# Redesigning a minibinder interface against a SirA family protein

The target, a SirA family protein from a Gammaproteobacteria bacterium, had this sequence, which may represent a single domain: MVSVSRHVLDARNLLCPMPVIRTQQTAATLAVGDVLEVRCTDPGALADIPAWCRVHGHELLDAQTHGDELVITLRIAEPSRTGC

The starting binder was a helical protein of 94 residues: SKKKIFKLFRKLFKQADNLPDDVLIELAYDLFKELLAVLKNEEDKDEEEAEFISDIESILEILEGFLKNDASGASKHFVIKFIRFAIDWYDKNQ

This is the structural model for those sequences.
Amino acid sequence: MVSVSRHVLDARNLLCPMPVIRTQQTAATLAVGDVLEVRCTDPGALADIPAWCRVHGHELLDAQTHGDELVITLRIAEPSRTGC
Amino acid sequence: SKKKIFKLFRKLFKQADNLPDDVLIELAYDLFKELLAVLKNEEDKDEEEAEFISDIESILEILEGFLKNDASGASKHFVIKFIRFAIDWYDKNQ
């Protein structure tokens, strides 16, 4: 049985476009259904990562701001197609 | 050569807002592919250049997603940011 796992990517103190580049790199190592939490400080990530999710068909689960920190949570979808 | 490719990146950056999105994405994609080929063919790469190569590979994967999924609007902003990232890396590593 393949279990679904949760992963954390620390992209704090990285400026655009590094958070989305690191998100792509990390997502490529994950399995469908895995949850990725991305921690950012660049406010541009609030636009970039959700847009990246839409294009690649990943599910945006949450996007929260706590002070100067952004936490964006997503679920990995099928890599070969963006829609089902 | 790297110098010629980065001159093209600068030209593309200046023209980006005036190009149709699909044209900008294709031109940037081709430039990043050409850059990657040049960098991979170099000898004695240090860790910073190896990391940049990995970043370029990731950029190409992101751009492929936009090309395949007919992404509109959002793609131009990513491409402009990726071009700037490459120019900044080159300027820092002269």
């Amino acid at each position: 049985m393949v279990s679904v796992s949760r992963h954390v990517l620390d992209a704090r103190n990285l400026l655009c476009p590094m958070p989305v580049i690191r998100t792509q790199q990390t997502a490529a190592t994950l399995a469908v259904g895995d949850v990725l939490e991305v921690r950012c400080t660049d406010p541009g990530a609030l636009a970039d990562i959700p847009a990246w999710c839409r294009v690649h068909g990943h599910e945006l689960l949450d996007a929260q701001t706590h002070g100067d920190e952004l936490v964006i949570t997503l679920r990995i979808a099928e890599p070969s197609r963006t829609g089902c | 050569s790297k110098k010629k490719i980065f001159k093209l990146f600068r030209k593309l950056f200046k023209q980006a807002d005036n190009l149709p999105d699909d044209v900008l994405i294709e031109l940037a994609y081709d430039l990043f592919k050409e850059l990657l080929a040049v960098l991979k063919n170099e000898e004695d790469k240090d860790e910073e250049e190896a990391e940049f190569i990995s970043d370029i590979e990731s950029i190409l994967e992101i751009l492929e997603g936009f090309l395949k999924n007919d992404a509109s609007g959002a793609s131009k902003h990513f491409v402009i940011k990726f071009i700037r990232f490459a120019i900044d890396w080159y300027d820092k590593n002269q």

The site on the target was largely helical. It combined nonpolar residues (M18, V20, I21, A51, W52 and V55, with C16 and P17 in a loop) and polar ones (R22, Q24, Q25, D48 and H56). The binder's helix 3 ran past target I21, R22, Q24, Q25, W52 and V55, while helix 4 covered the region around target P17, V20 and D48.

Every structure and binding effect described here was computed, not measured. Edits always refer to the binder, and each variant was built on and compared with the best design up to that point, called the working design.

## 1. I62T + F78Y

I62T + F78Y was predicted to weaken binding severely and was discarded. Binder I62, in helix 3, had rested against target Q24 and W52, and F78, in helix 4, against target V20, D48 and A51. The variant could not be placed reliably on the target, so its contacts were unknown. Both edits put a hydroxyl on a previously nonpolar side chain, which can be costly if the group is buried.

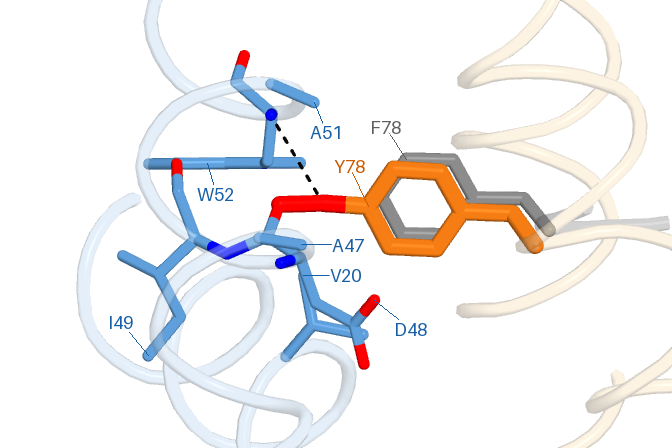
F78Y near target V20, D48, A51 and W52, with the old side chain gray, the new one orange and target residues blue, as in the other close-ups. These views use one predicted model apiece and draw its polar contacts as dashes; a bond that most other predictions lack is treated as absent in the text.

## 2. S58K + F78Y + F82W

S58K + F78Y + F82W gave a large predicted loss, leaving the starting binder in place. Binder S58 had hydrogen-bonded to target Q25, F78 had lain over target V20, D48 and A51, and F82 had covered target P17, V20 and I21. No trustworthy complex emerged. All three replacements were larger, so crowding was plausible, but no single edit could be blamed.

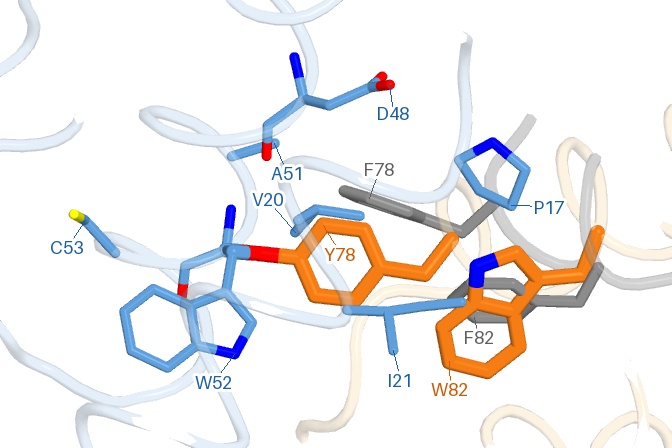
F78Y and F82W beside target P17, V20, I21, D48 and W52.

## 3. D55N + F78L

With D55N + F78L, predicted affinity rose, and the variant became the working design. In helix 3, binder N55 gave up the aspartate's salt bridge to target R22, kept its contact with I21 and hydrogen bond to Q25, and also reached M18. Binder L78 still touched target V20 and D48 but no longer A51, and binder K81 settled against target D48. A neutral amide may have suited the nonpolar M18 and I21 better than a charge, although the edits were not tested apart.

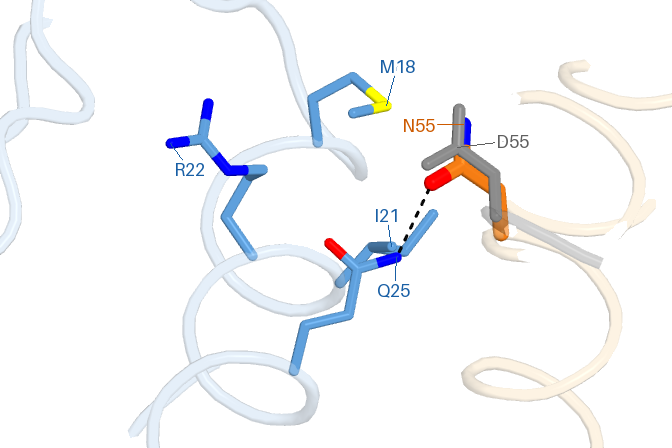
D55N among target M18, I21, R22 and Q25.

## 4. S58A

S58A was predicted to strengthen binding and was carried forward. The serine had hydrogen-bonded to target Q25, whereas the alanine's methyl group nestled against both Q24 and Q25. Binder S54 now formed hydrogen bonds to target Q25, although binder E61 lost its bond to target Q24. Alanine favors a helix more than serine does, and it probably supplied a compact contact while a neighbor satisfied the glutamine.

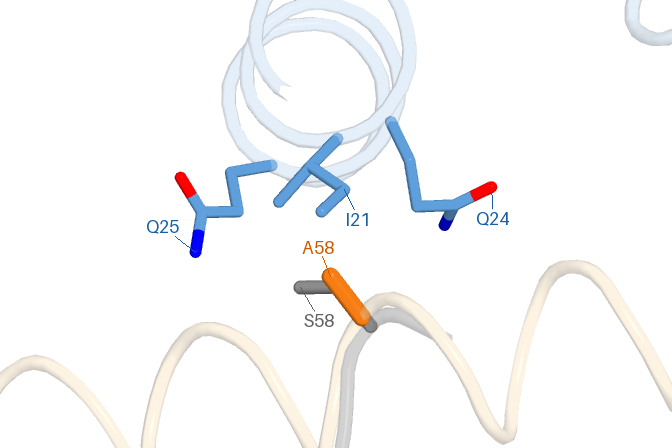
S58A next to target I21, Q24 and Q25.

## 5. A58L + E61K

The predicted effect of A58L + E61K was negative, and neither edit was kept. Binder L58 reached target I21 as well as Q24 and Q25, but binder S54 lost its hydrogen bonds to Q25 and binder N55 lost contact with I21. Binder K61 only grazed target Q24 and H56, where the glutamate had lain against Q24. The leucine may have gained its contact by displacing its neighbors.

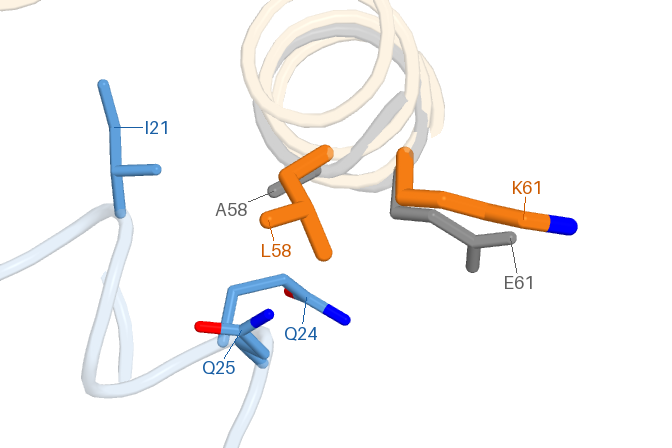
A58L and E61K with target I21, Q24 and Q25.

## 6. N69L + K81R

N69L + K81R was predicted to be tolerated, with no clear gain, so the working design stood. In the loop after helix 3, binder L69 still touched target V55 but could not reproduce the asparagine's hydrogen bond to its backbone. Binder R81 stayed against target C16 and P17 while losing the lysine's contact and salt bridge with D48. Neither polar interaction appeared indispensable, unless the edits offset each other.

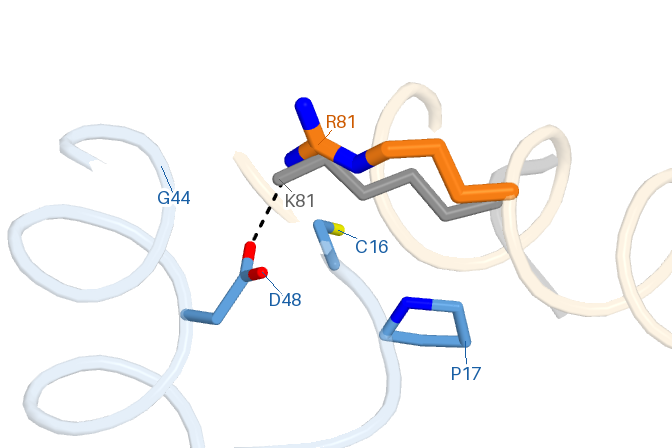
K81R near target C16, P17, G44 and D48.

## 7. I62T + K81I

Predicted affinity fell steeply with I62T + K81I, which was set aside. Binder I62 had been lodged against target V20, Q24 and W52, and K81 had stretched across target C16 and P17 to pair with D48. The new complex was too uncertain to interpret. As in variant 1, shrinking I62 to a polar threonine may have left a nonpolar patch poorly covered, but again another edit accompanied it.

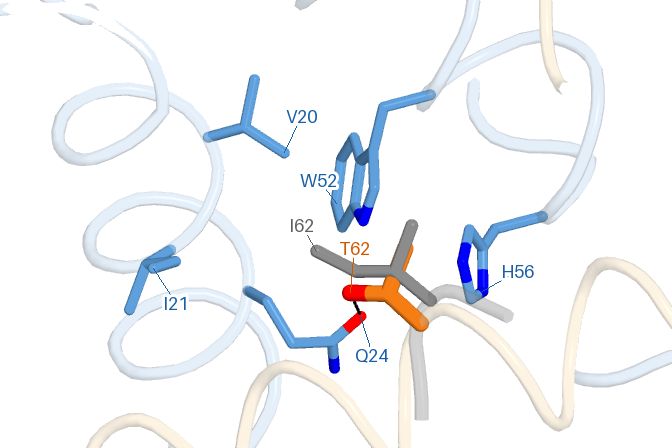
I62T facing target V20, I21, Q24, W52 and H56.

## 8. L78Y

L78Y on its own was predicted to weaken binding, so leucine stayed. The tyrosine kept the contacts with target V20 and D48, added A51, and hydrogen-bonded to the backbone of D48 and W52. These extra contacts did not explain the loss. One possibility was that burying a bulky, hydroxyl-bearing ring against the target helix cost more than it returned.

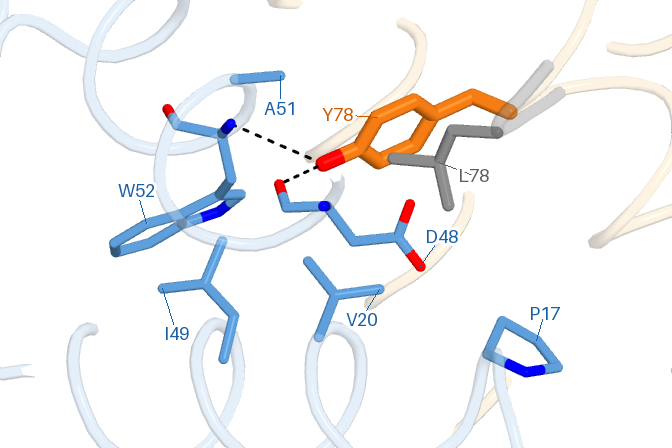
L78Y beside target V20, D48, A51 and W52.

## 9. G65A + L67V + N69T

G65A + L67V + N69T produced a predicted gain and became the working design. Binder G65 had only brushed target V55 and H56, and the alanine made firm contact with both. Binder position 67 had no lasting target contact before or after, while T69 lost the backbone hydrogen bond and kept only a faint touch on target V55. Binder E61 regained its bond to target Q24, and I62 lost contact with target V20. Alanine could have filled a gap and steadied helix 3, but its share of the gain was not isolated.

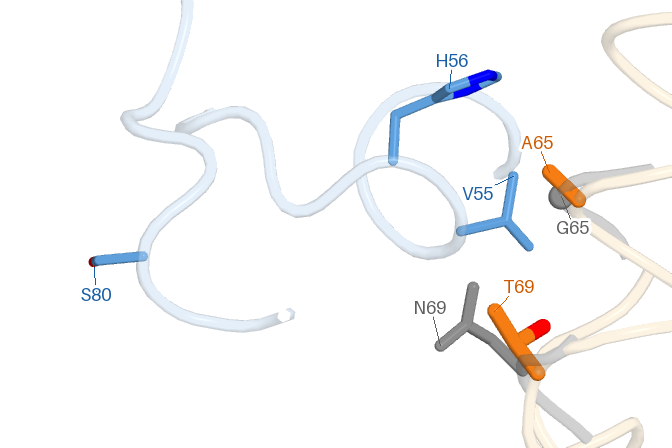
G65A and N69T near target V55 and H56.

## 10. S75G + K81R + F85R

S75G + K81R + F85R was predicted to be damaging and was dropped. Binder position 75 had no persistent contact as either residue. Binder R81 retained target P17 and the salt bridge to D48, but lost the close fit against C16 and D48. Binder R85 touched target P17 and M18 without covering I21, as the phenylalanine had. Since K81R had been tolerated in variant 6, the likelier causes were a charge on this nonpolar patch or a glycine loosening helix 4.

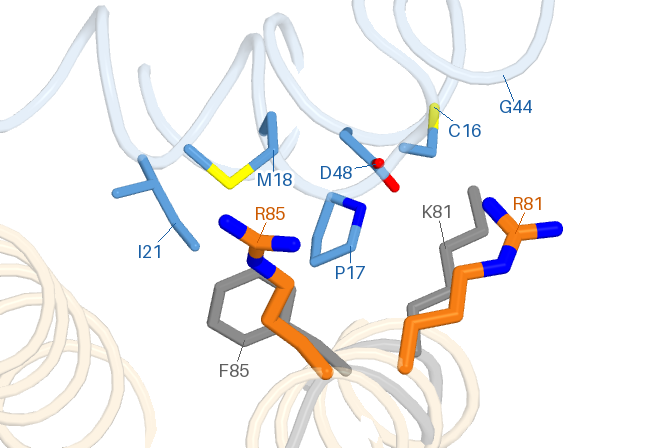
K81R and F85R with target C16, P17, M18, I21 and D48.

## 11. A58L + K81Y

A predicted loss followed from A58L + K81Y, and the working design was unchanged. Binder L58 again reached target I21, and again binder S54 lost its bonds to target Q25 while N55 lost I21. The recurrence of this pattern from variant 5 suggested that leucine was too bulky here. Binder Y81 stayed on target C16 and P17 but gave up D48, which may also have contributed.

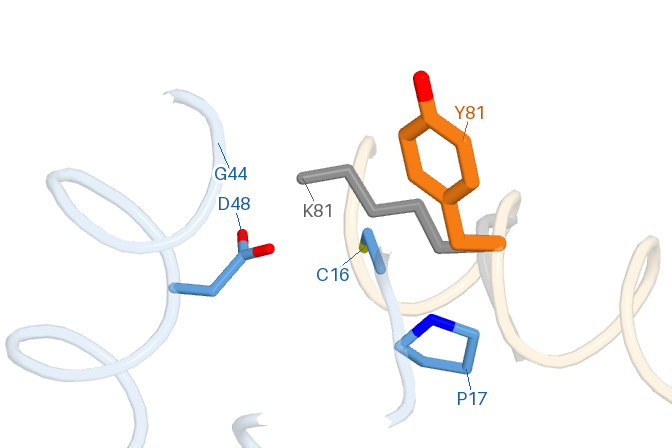
K81Y near target C16, P17, G44 and D48.

## 12. N55Y + E61R

N55Y + E61R left predicted affinity about the same and was not adopted. Binder Y55 lay against target M18, I21 and Q25, and binder R61 against target Q24. Each had lost its predecessor's hydrogen bond to the glutamine. Both positions apparently had room for large side chains, whose surface contact may have made up for the missing bonds.

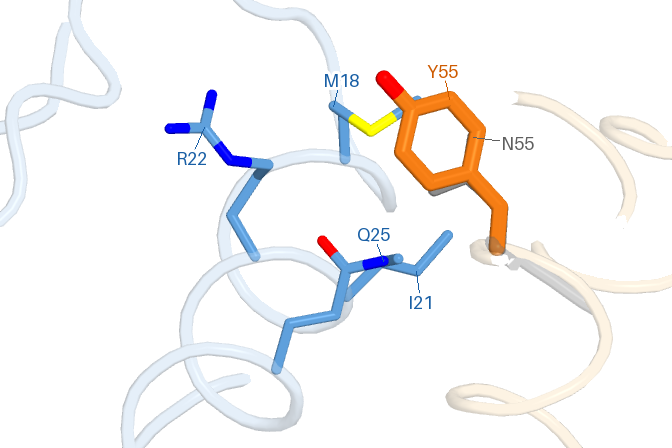
N55Y among target M18, I21, R22 and Q25.

## 13. N55L + S75N + K81D

For N55L + S75N + K81D the predicted effect was negative, and the edits were abandoned. Binder L55 kept target M18 and I21 but lost the bond to Q25, while N75 made a new hydrogen bond to target D48. Binder D81 still touched target P17, but placed a negative charge beside D48 where there had been a salt bridge. Elsewhere, binder I62 regained target V20, S54 lost a bond to target Q25, and F85 lost target I21. Charge repulsion was a plausible cause among these changes.

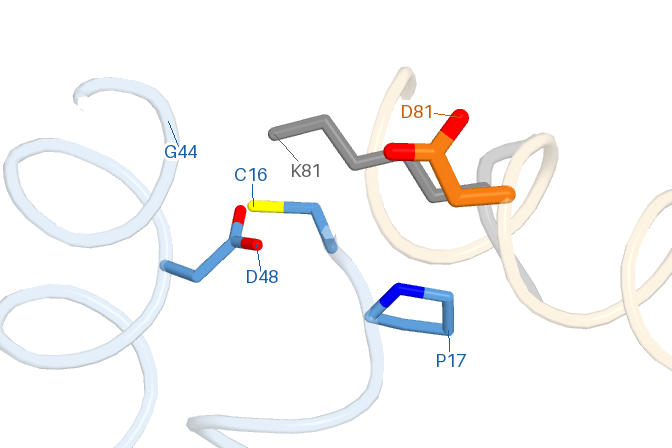
K81D with target C16, P17, G44 and D48.

## 14. E61Q + F66M

E61Q + F66M was predicted to be advantageous and became the working design. Binder Q61 preserved the glutamate's contact and hydrogen bond with target Q24, and M66 replaced phenylalanine against target V55. Binder A65 lost its close contact with target V55 and H56, and K81 lost target C16. The contacts thus offered no clear explanation. A neutral amide may have been easier to bury, or the flexible methionine may have fitted more comfortably.

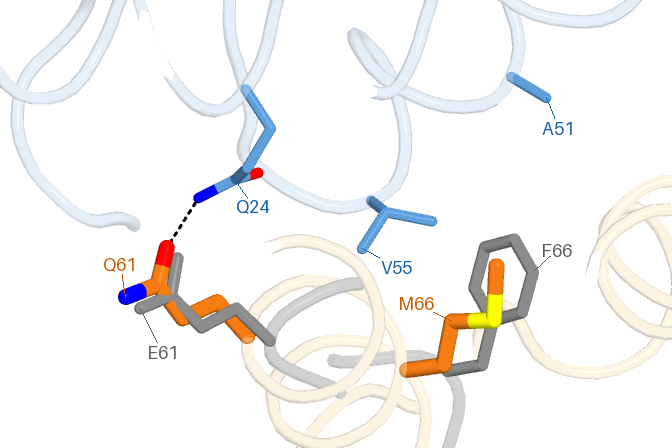
E61Q and F66M beside target Q24, A51 and V55.

## 15. F9L + P20S

The predicted effect of F9L + P20S was negligible, and neither edit was retained. Binder position 9 lay in helix 1 and position 20 in the following loop. Neither held a steady contact with the target before or after, consistent with the unchanged prediction.

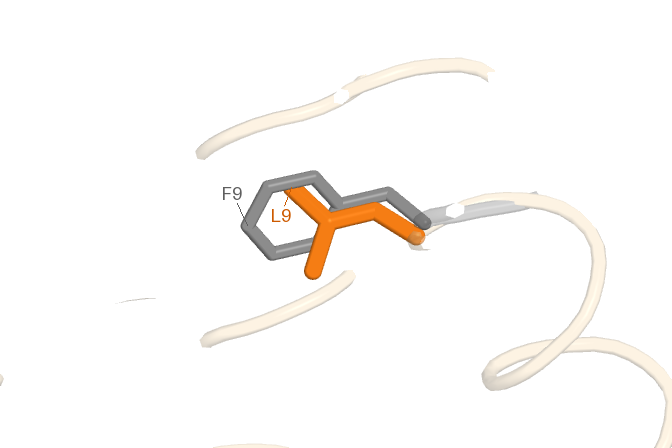
F9L, with no target residue close enough to be drawn.

## 16. A74G + L78Y

A74G + L78Y was predicted to weaken binding greatly and was rejected. Binder A74 had lightly touched target A51 and R54, which the glycine no longer did. Binder Y78 contacted target V20 and D48, where leucine now touched only D48, and binder K81 regained target C16. Tyrosine had already brought a predicted loss in variant 8, and glycine may have compounded it by destabilizing helix 4.

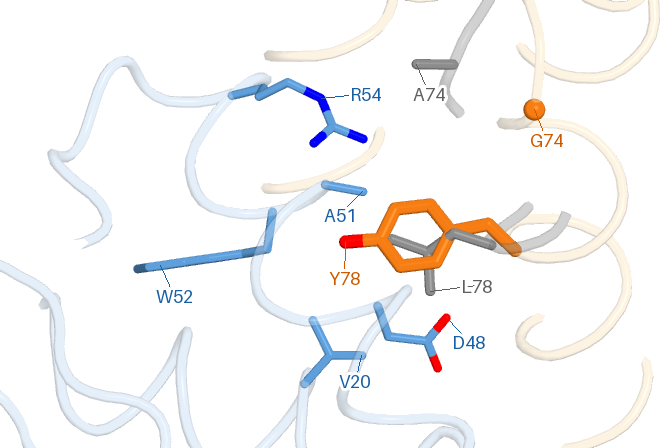
L78Y and A74G near target V20, D48, A51, W52 and R54.

## 17. N18S + D22R + S54A

N18S + D22R + S54A made little difference to predicted binding, so the working design was kept. Binder positions 18 and 22, in helices 1 and 2, formed no stable target contacts in either version. Binder A54 lost the serine's side-chain hydrogen bond to target Q25 but kept the one from its backbone, suggesting that the hydroxyl was dispensable.

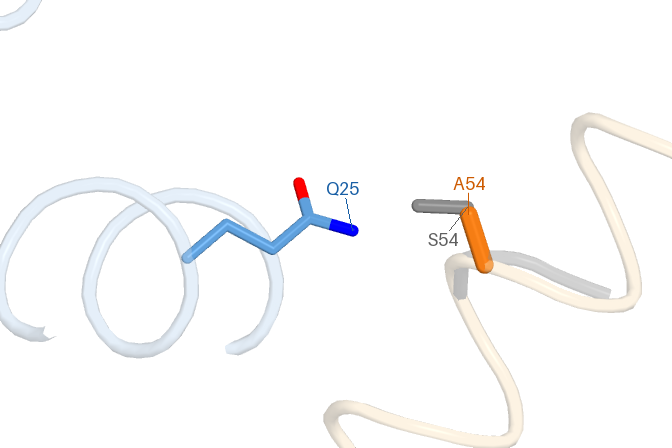
S54A next to target Q25.

## The final design

The best design was variant 14, which carried D55N + S58A + E61Q + G65A + F66M + L67V + N69T + F78L. Its interface was modelled with confidence, and its predicted binding was far stronger than that of the starting binder.

Its sequence was: SKKKIFKLFRKLFKQADNLPDDVLIELAYDLFKELLAVLKNEEDKDEEEAEFISNIEAILQILEAMVKTDASGASKHLVIKFIRFAIDWYDKNQ

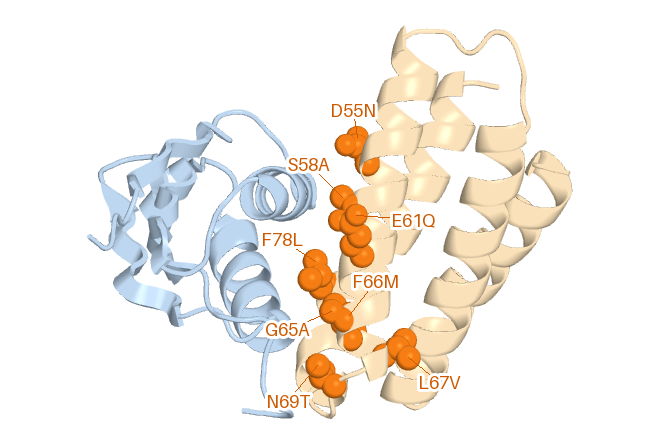
The final complex, with the target pale blue, the binder pale orange and side chains that differ from the start shown as orange spheres.

## What the target wants from a binder

The predictions favored nonpolar side chains at the core of the interface: binder I59 on target I21, I62 on target W52 and Q24, and F82 and F85 across target P17, M18, V20 and I21. The evidence for keeping them was indirect, since I59 was never edited and the others changed only in combinations, all with predicted losses.

Modest size was favored at binder positions 58 and 78, where single edits supported alanine over serine against target Q24 and Q25, and leucine over tyrosine beside target D48. Neutral amides at binder positions 55 and 61, bonding to target Q25 and Q24, each arrived in a combination with a predicted gain, although larger residues were tolerated there. The same joint credit applied to A65, M66 and T69 near target V55. At binder position 81, the predictions favored a long, positive side chain near target P17 and D48.

Changes to avoid, on these predictions, were tyrosine at binder position 78 and, less certainly, bulk at 58, threonine at 62, an acid at 81, arginine at 85 and glycine in helix 4. Extra contacts and hydrogen bonds did not by themselves signal higher predicted affinity.